# A nanobody interface with the co-chaperone HscB

The target is an iron-sulfur cluster co-chaperone HscB C-terminal domain-containing protein from Bacteroidota.

Target sequence: MNEFTDTNMGNYFELYEMPVSFHPDAAAVKQKFYALSKQFHPDRFAQAEESTKAEALQKAAMNNEAFKILGDPDKTMAYILRINHLLEEEEKYNLPPEFLMEMMELNEAVSDYEDDPDNTLFKNQAEQELSAQLDSWNNELAPLLSEFEKEGSGKDILIKIKDFYFRKKYLLRIRERLTTFASR

Starting nanobody, numbered sequentially along the chain, as is the target: QVQLQESGGGSVQAGGSLKLSCAASGRTRPFVTMGWFRQAPGQDREFVATITTVGGTNYADSVKGRFTISRDNAKNTGYLQMNSLKPEDTAVYYCAASNLDVDYNEDWFSYWGQGTQVTVSS

All structures and binding outcomes here are computational predictions, not measurements.

## The charged helical surface

The first trial examines R29E/T52P/D103Q, and the predicted result is a large loss of binding relative to the starting design. No reliable pose emerges. In this parent sequence, binder Arg29 in CDR1 forms salt bridges with target Asp112 and Asp115, binder Asp103 in CDR3 pairs with target Arg173, and binder Thr52 in CDR2 grazes target Arg177. Glutamate would put a negative charge beside two aspartates, a plausible cause, although proline may also distort CDR2.

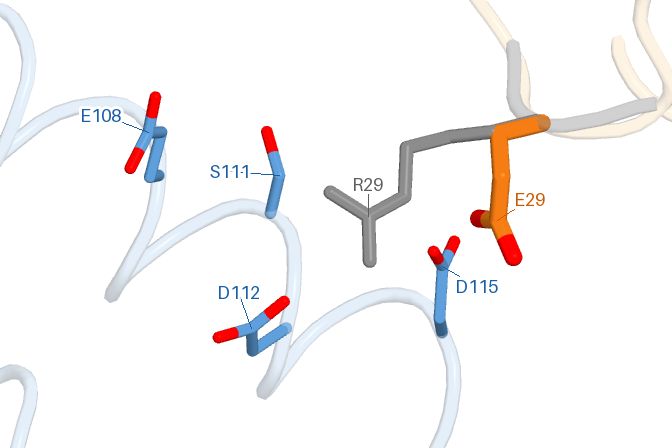
R29E on the earlier pose near target Asp112 and Asp115, with the old side chain gray, the new one orange and target residues blue. In every panel, a dashed line is a polar contact in that particular model; only those that persist from model to model count as bonds in the text.

With P30A/L100F/D101S, the binder is expected to bind far less avidly, and its placement is uncertain. Binder Pro30 only brushes target Asp115, while binder Leu100 packs against target Met104 and Asn107. Binder Asp101 bridges target Arg173 and Arg177, rests on Ile174, and makes backbone hydrogen bonds with Asn107, Tyr170 and Arg173. Serine cannot supply its charge, which may matter most, though the three changes cannot be separated.

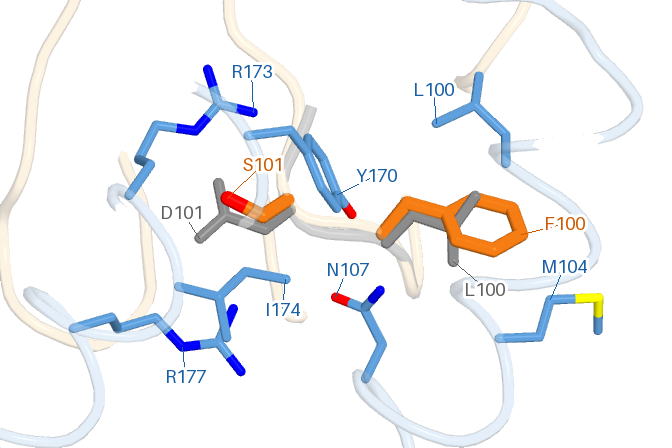
D101S and L100F on the earlier pose, with target Met104, Asn107, Arg173 and Arg177.

Against the target, the T52N/N99D form is predicted to perform better than the parent sequence. Binder Asn52 packs against target Arg177, which threonine scarcely reached, while binder residue 99 remains in marginal contact with target Asn107. Binder Trp108 also shifts from target Asn94 and Leu95 to Pro97. The longer reach of asparagine may help, as may extra negative charge near a basic surface. Both changes are carried forward.

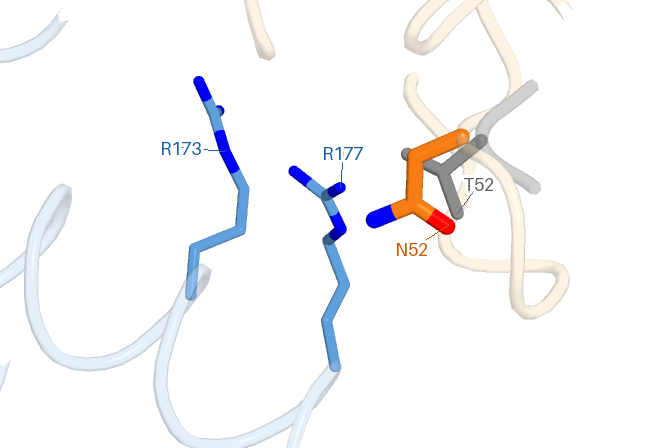
T52N beside target Arg173 and Arg177.

The R29N/D101R/D103M variant should, by prediction, bind far less tightly than the new parent sequence. It has no dependable pose. The changes remove the charges that pair with target Asp112, Asp115, Arg173 and Arg177, and binder Arg101 would face two target arginines. Lost attraction and added repulsion probably act together.

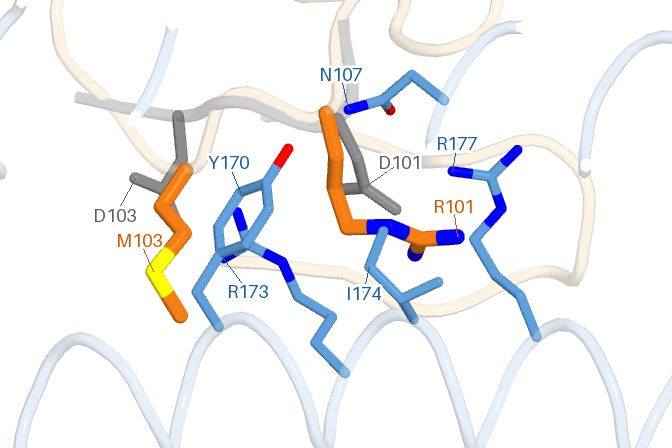
D101R and D103M on the earlier pose, with target Tyr170, Arg173 and Arg177.

Under L100M/D101P, computed affinity falls steeply, and the binder cannot be placed with confidence. Methionine preserves the hydrophobic character of binder Leu100, which lies against target Met104. Proline, however, lacks both the carboxylate of binder Asp101 and a backbone amide hydrogen, and it restricts the loop's shape, so it seems the more disruptive change.

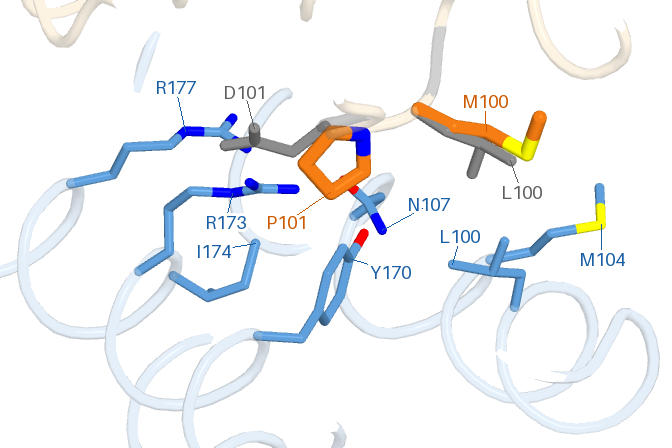
D101P and L100M on the earlier pose, with target Met104, Asn107, Tyr170 and Arg173.

## The Glu114 edge and the CDR3 contacts

The T53K/Y104N variant, set against the parent sequence, is a much weaker predicted binder. Binder Thr53 hydrogen-bonds to both target Glu114 and Arg177. Lysine gains salt bridges with target Glu114 and Asp115, but brings its positive charge close to Arg177. Binder Asn104 trades tyrosine's packing on target Lys92 for a hydrogen bond to the Glu90 backbone, and binder Lys64 loses its salt bridge to that glutamate. The new ion pairs apparently do not offset these disturbances.

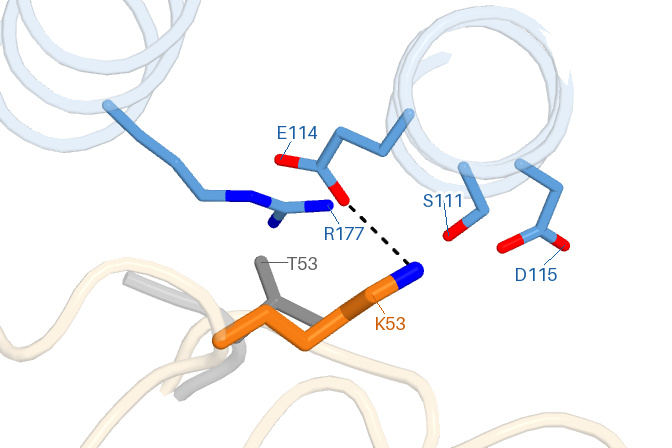
T53K among target Ser111, Glu114, Asp115 and Arg177.

For R29G/L100Y/N105E, the modelled result is a large loss of binding, without a credible pose. Glycine gives up the salt bridges of binder Arg29, tyrosine may crowd the space binder Leu100 occupies against target Met104 and Asn107, and glutamate replaces binder Asn105, which hydrogen-bonds to target Asn94. Binder Asp101 is untouched, so it is evidently not sufficient alone.

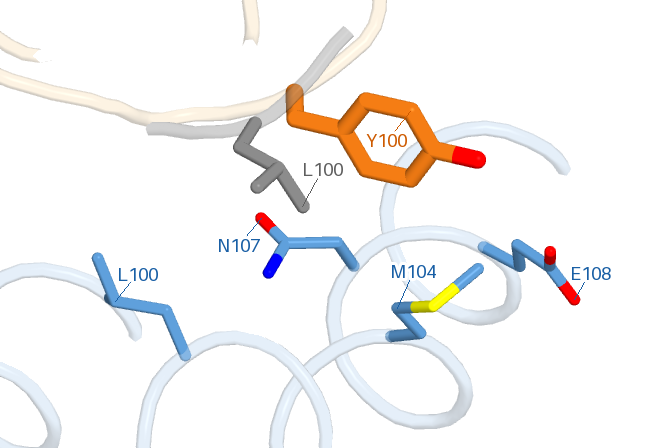
L100Y with target Leu100, Met104, Asn107 and Glu108.

With Y59H/L100T/D101N, the binder is predicted to bind much less avidly, and again no pose is convincing. Binder Tyr59 has only a glancing contact with target Lys92, and threonine offers target Met104 less hydrophobic surface than leucine does. Asparagine nearly matches binder Asp101 in shape but is neutral, which suggests, without isolating it, a need for charge beside target Arg173 and Arg177.

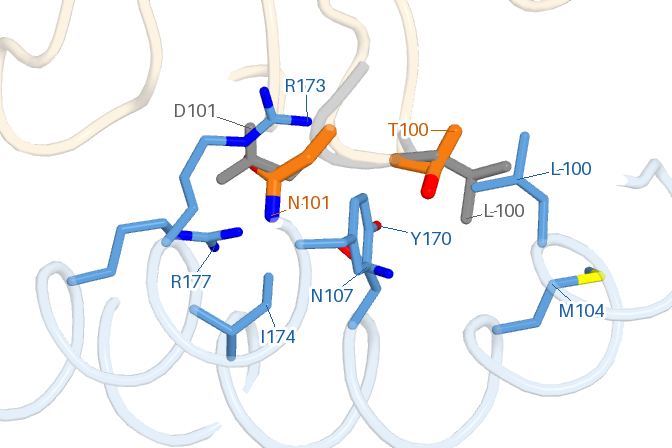
D101N and L100T on the earlier pose, with target Met104, Arg173 and Arg177.

The N52T/W108Y form performs far worse than the parent sequence in the model. Restoring threonine at binder position 52 removes the packing on target Arg177, and neighbouring Thr53 stops packing on target Glu114. Binder Trp108 covers target Pro97, Leu100 and Met101, whereas tyrosine retains only Leu100. Both sites lose contact, but that alone does not show which accounts for so large a drop.

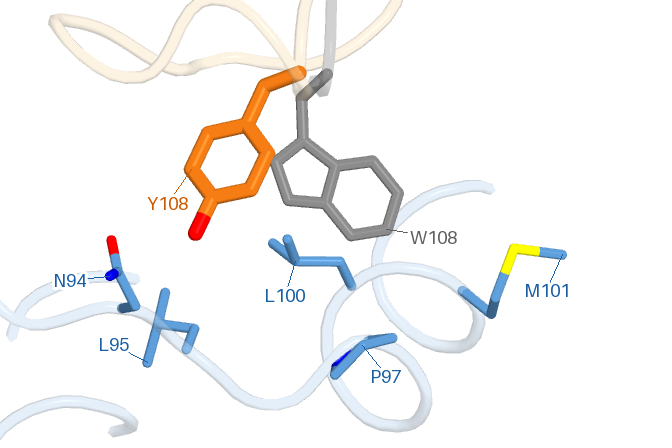
W108Y beside target Pro97, Leu100 and Met101.

## The surface around Arg173 and Arg177

The T53S/D103Q variant is expected to bind about as well as the parent sequence, which is retained. Binder Ser53 keeps the hydrogen bonds to target Glu114 and Arg177 but no longer packs on Glu114. Binder Gln103 packs against target Arg173 in place of a salt bridge, and binder Asp101 loses its backbone bond to that arginine. The hydroxyl thus appears sufficient at position 53 and the charge dispensable at 103, pointing to the other two changes as the likelier problem in the first trial.

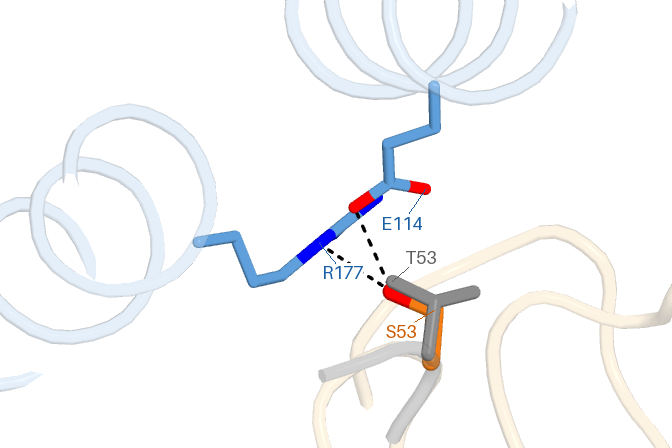
T53S with target Glu114 and Arg177.

Under N52T/V54L/D103E, predicted affinity goes down. Binder Thr52 makes no persistent contact, and binder Leu54 keeps target Arg177 and Thr180 but exchanges Phe181 for Glu176. Binder Glu103 preserves the salt bridge to target Arg173, while binder Thr53 loses its hold on target Glu114. A poorer fit of CDR2 is a reasonable inference, since leucine replaces an aromatic neighbour with an acidic one.

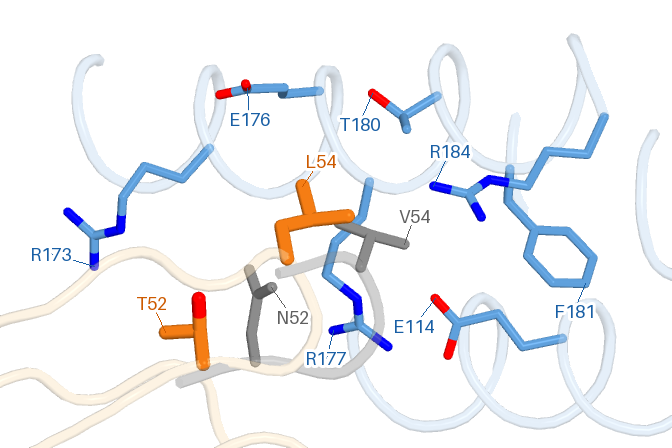
V54L and N52T with target Glu176, Arg177, Thr180 and Phe181.

## The Lys92 loop and the adjoining helices

The V32A/Y104Q/W108V variant, compared with the parent sequence, is a stronger predicted binder. Binder Gln104 packs on target Lys92, as tyrosine did, and adds hydrogen bonds to Asn94 and the Tyr93 backbone. Binder Tyr59 gains a backbone hydrogen bond with target Lys92, and binder Asn105 packs on target Asn94. Binder residue 32 is marginal before and after, and Val108 keeps only target Leu100.

A flexible amide may suit this polar loop, although no change is isolated. Because Val108 gives up the same contacts as Tyr108 did, their loss is an incomplete explanation of the N52T/W108Y result. All three changes enter the parent sequence.

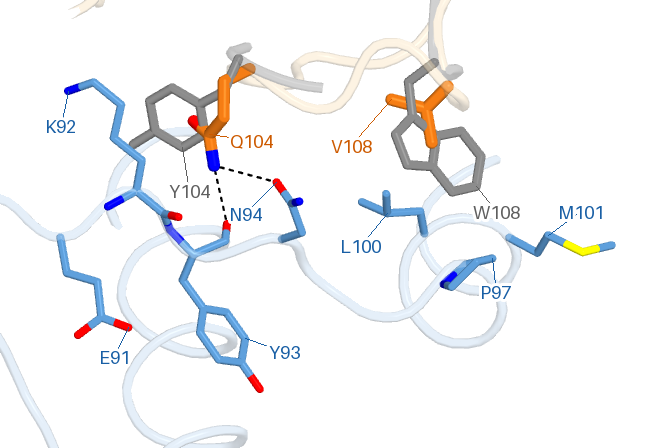
Y104Q and W108V with target Lys92, Tyr93, Asn94 and Leu100.

Binding of V54M/D101P is computed to be far below that of the updated parent sequence, with no trustworthy pose. Methionine replaces the compact binder Val54 against target Arg177, Thr180 and Phe181, and proline again removes the charge of binder Asp101. Two large losses with different accompanying changes strengthen the case against proline here.

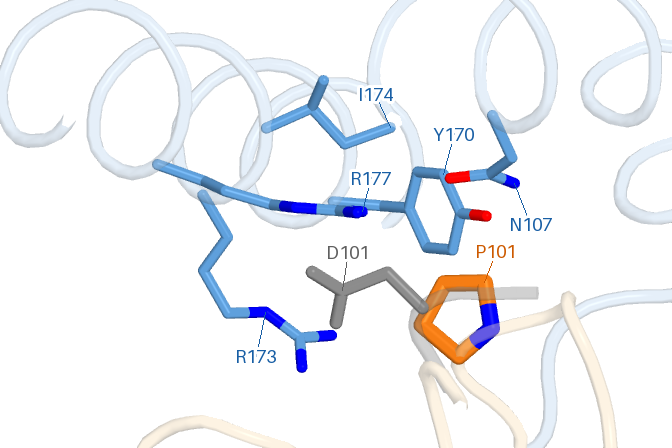
D101P on the earlier pose, with target Asn107, Tyr170, Arg173 and Arg177.

With R29Y/A32Q/D101E, the binder is expected to bind far less avidly. It also adopts a different pose. Binder Tyr29 leaves the acidic patch for target Leu134, Trp137, Asn138 and Lys168, and binder Gln32 hydrogen-bonds to target Arg175. Binder Glu101 merely grazes target Thr179, far short of the network aspartate made. Keeping the negative charge therefore does not preserve the original pose in this combination, and the new contacts seem a poor substitute.

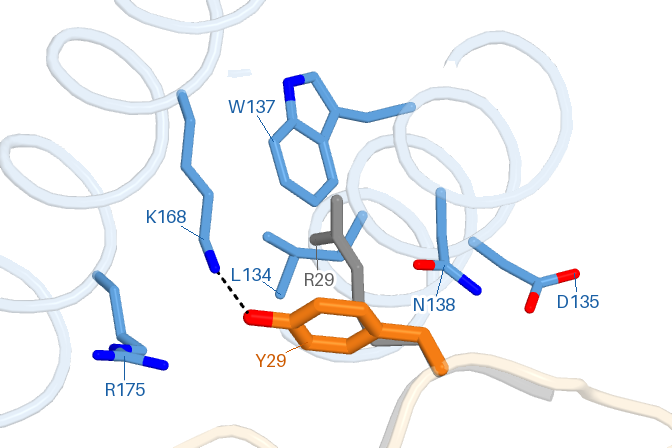
R29Y with the old binder laid onto the new pose, near target Leu134, Trp137, Asn138 and Lys168.

The Y59F/D101T/N105D form is predicted to perform far worse than the parent sequence, and its pose is unresolved. Phenylalanine could in principle keep the backbone bond between binder residue 59 and target Lys92, while aspartate adds charge where binder Asn105 packs on target Asn94. Threonine cannot form the salt bridges of binder Asp101 with target Arg173 and Arg177, making it the likeliest cause.

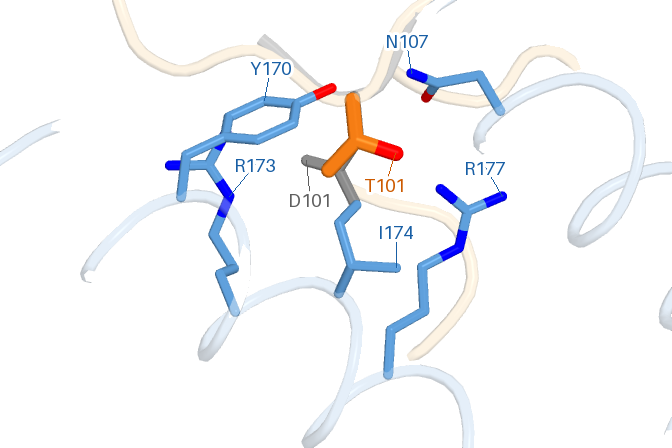
D101T on the earlier pose, with target Tyr170, Arg173, Ile174 and Arg177.

The N52T/T53R variant should, according to the model, bind far less tightly than the parent sequence. Binder Thr52 loses the light contacts asparagine now makes with target Arg173 and Arg177. Binder Arg53 forms salt bridges with target Glu114 and Asp115 but lacks threonine's hydrogen bond to Arg177, and binder Val54 comes away from target Thr180 and Phe181. As with lysine, a long cation seems to fit poorly here despite its ion pairs.

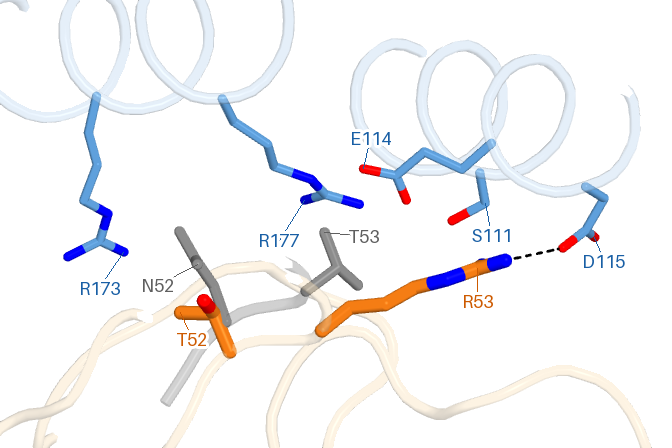
T53R and N52T with target Glu114, Asp115, Arg173 and Arg177.

## What the target wants from a binder

The best design overall carries V32A/T52N/N99D/Y104Q/W108V. It is predicted to bind far better than the starting nanobody, with a confidently modelled interface.

Final sequence: QVQLQESGGGSVQAGGSLKLSCAASGRTRPFATMGWFRQAPGQDREFVATINTVGGTNYADSVKGRFTISRDNAKNTGYLQMNSLKPEDTAVYYCAASDLDVDQNEDVFSYWGQGTQVTVSS

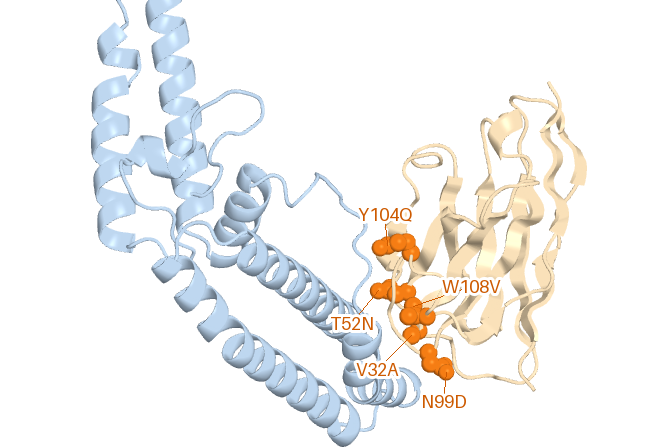
The final complex, with the target pale blue, the binder pale orange and side chains that differ from the start as orange spheres.

The predictions favor aspartate at binder position 101 against target Arg173 and Arg177, leucine at binder position 100 against target Met104 and Asn107, and arginine at binder position 29 against target Asp112 and Asp115. Every variant replacing any of these fares far worse, although always alongside other changes.

In CDR2 they favor asparagine at 52, a small hydroxyl side chain at 53 between target Glu114 and Arg177, and valine at 54 against target Thr180 and Phe181. In CDR3, glutamine at 104 and asparagine at 105 suit the target loop from Lys92 to Asn94, while position 103 appears to tolerate a neutral amide and 108 need not be aromatic. Binder Ala32 and Asp99 belong to improved combinations, but their own contributions are unknown.

The predictions argue against long basic residues at binder position 53, larger side chains at 54, a return to threonine at 52, and any disturbance of Arg29, Leu100 or Asp101.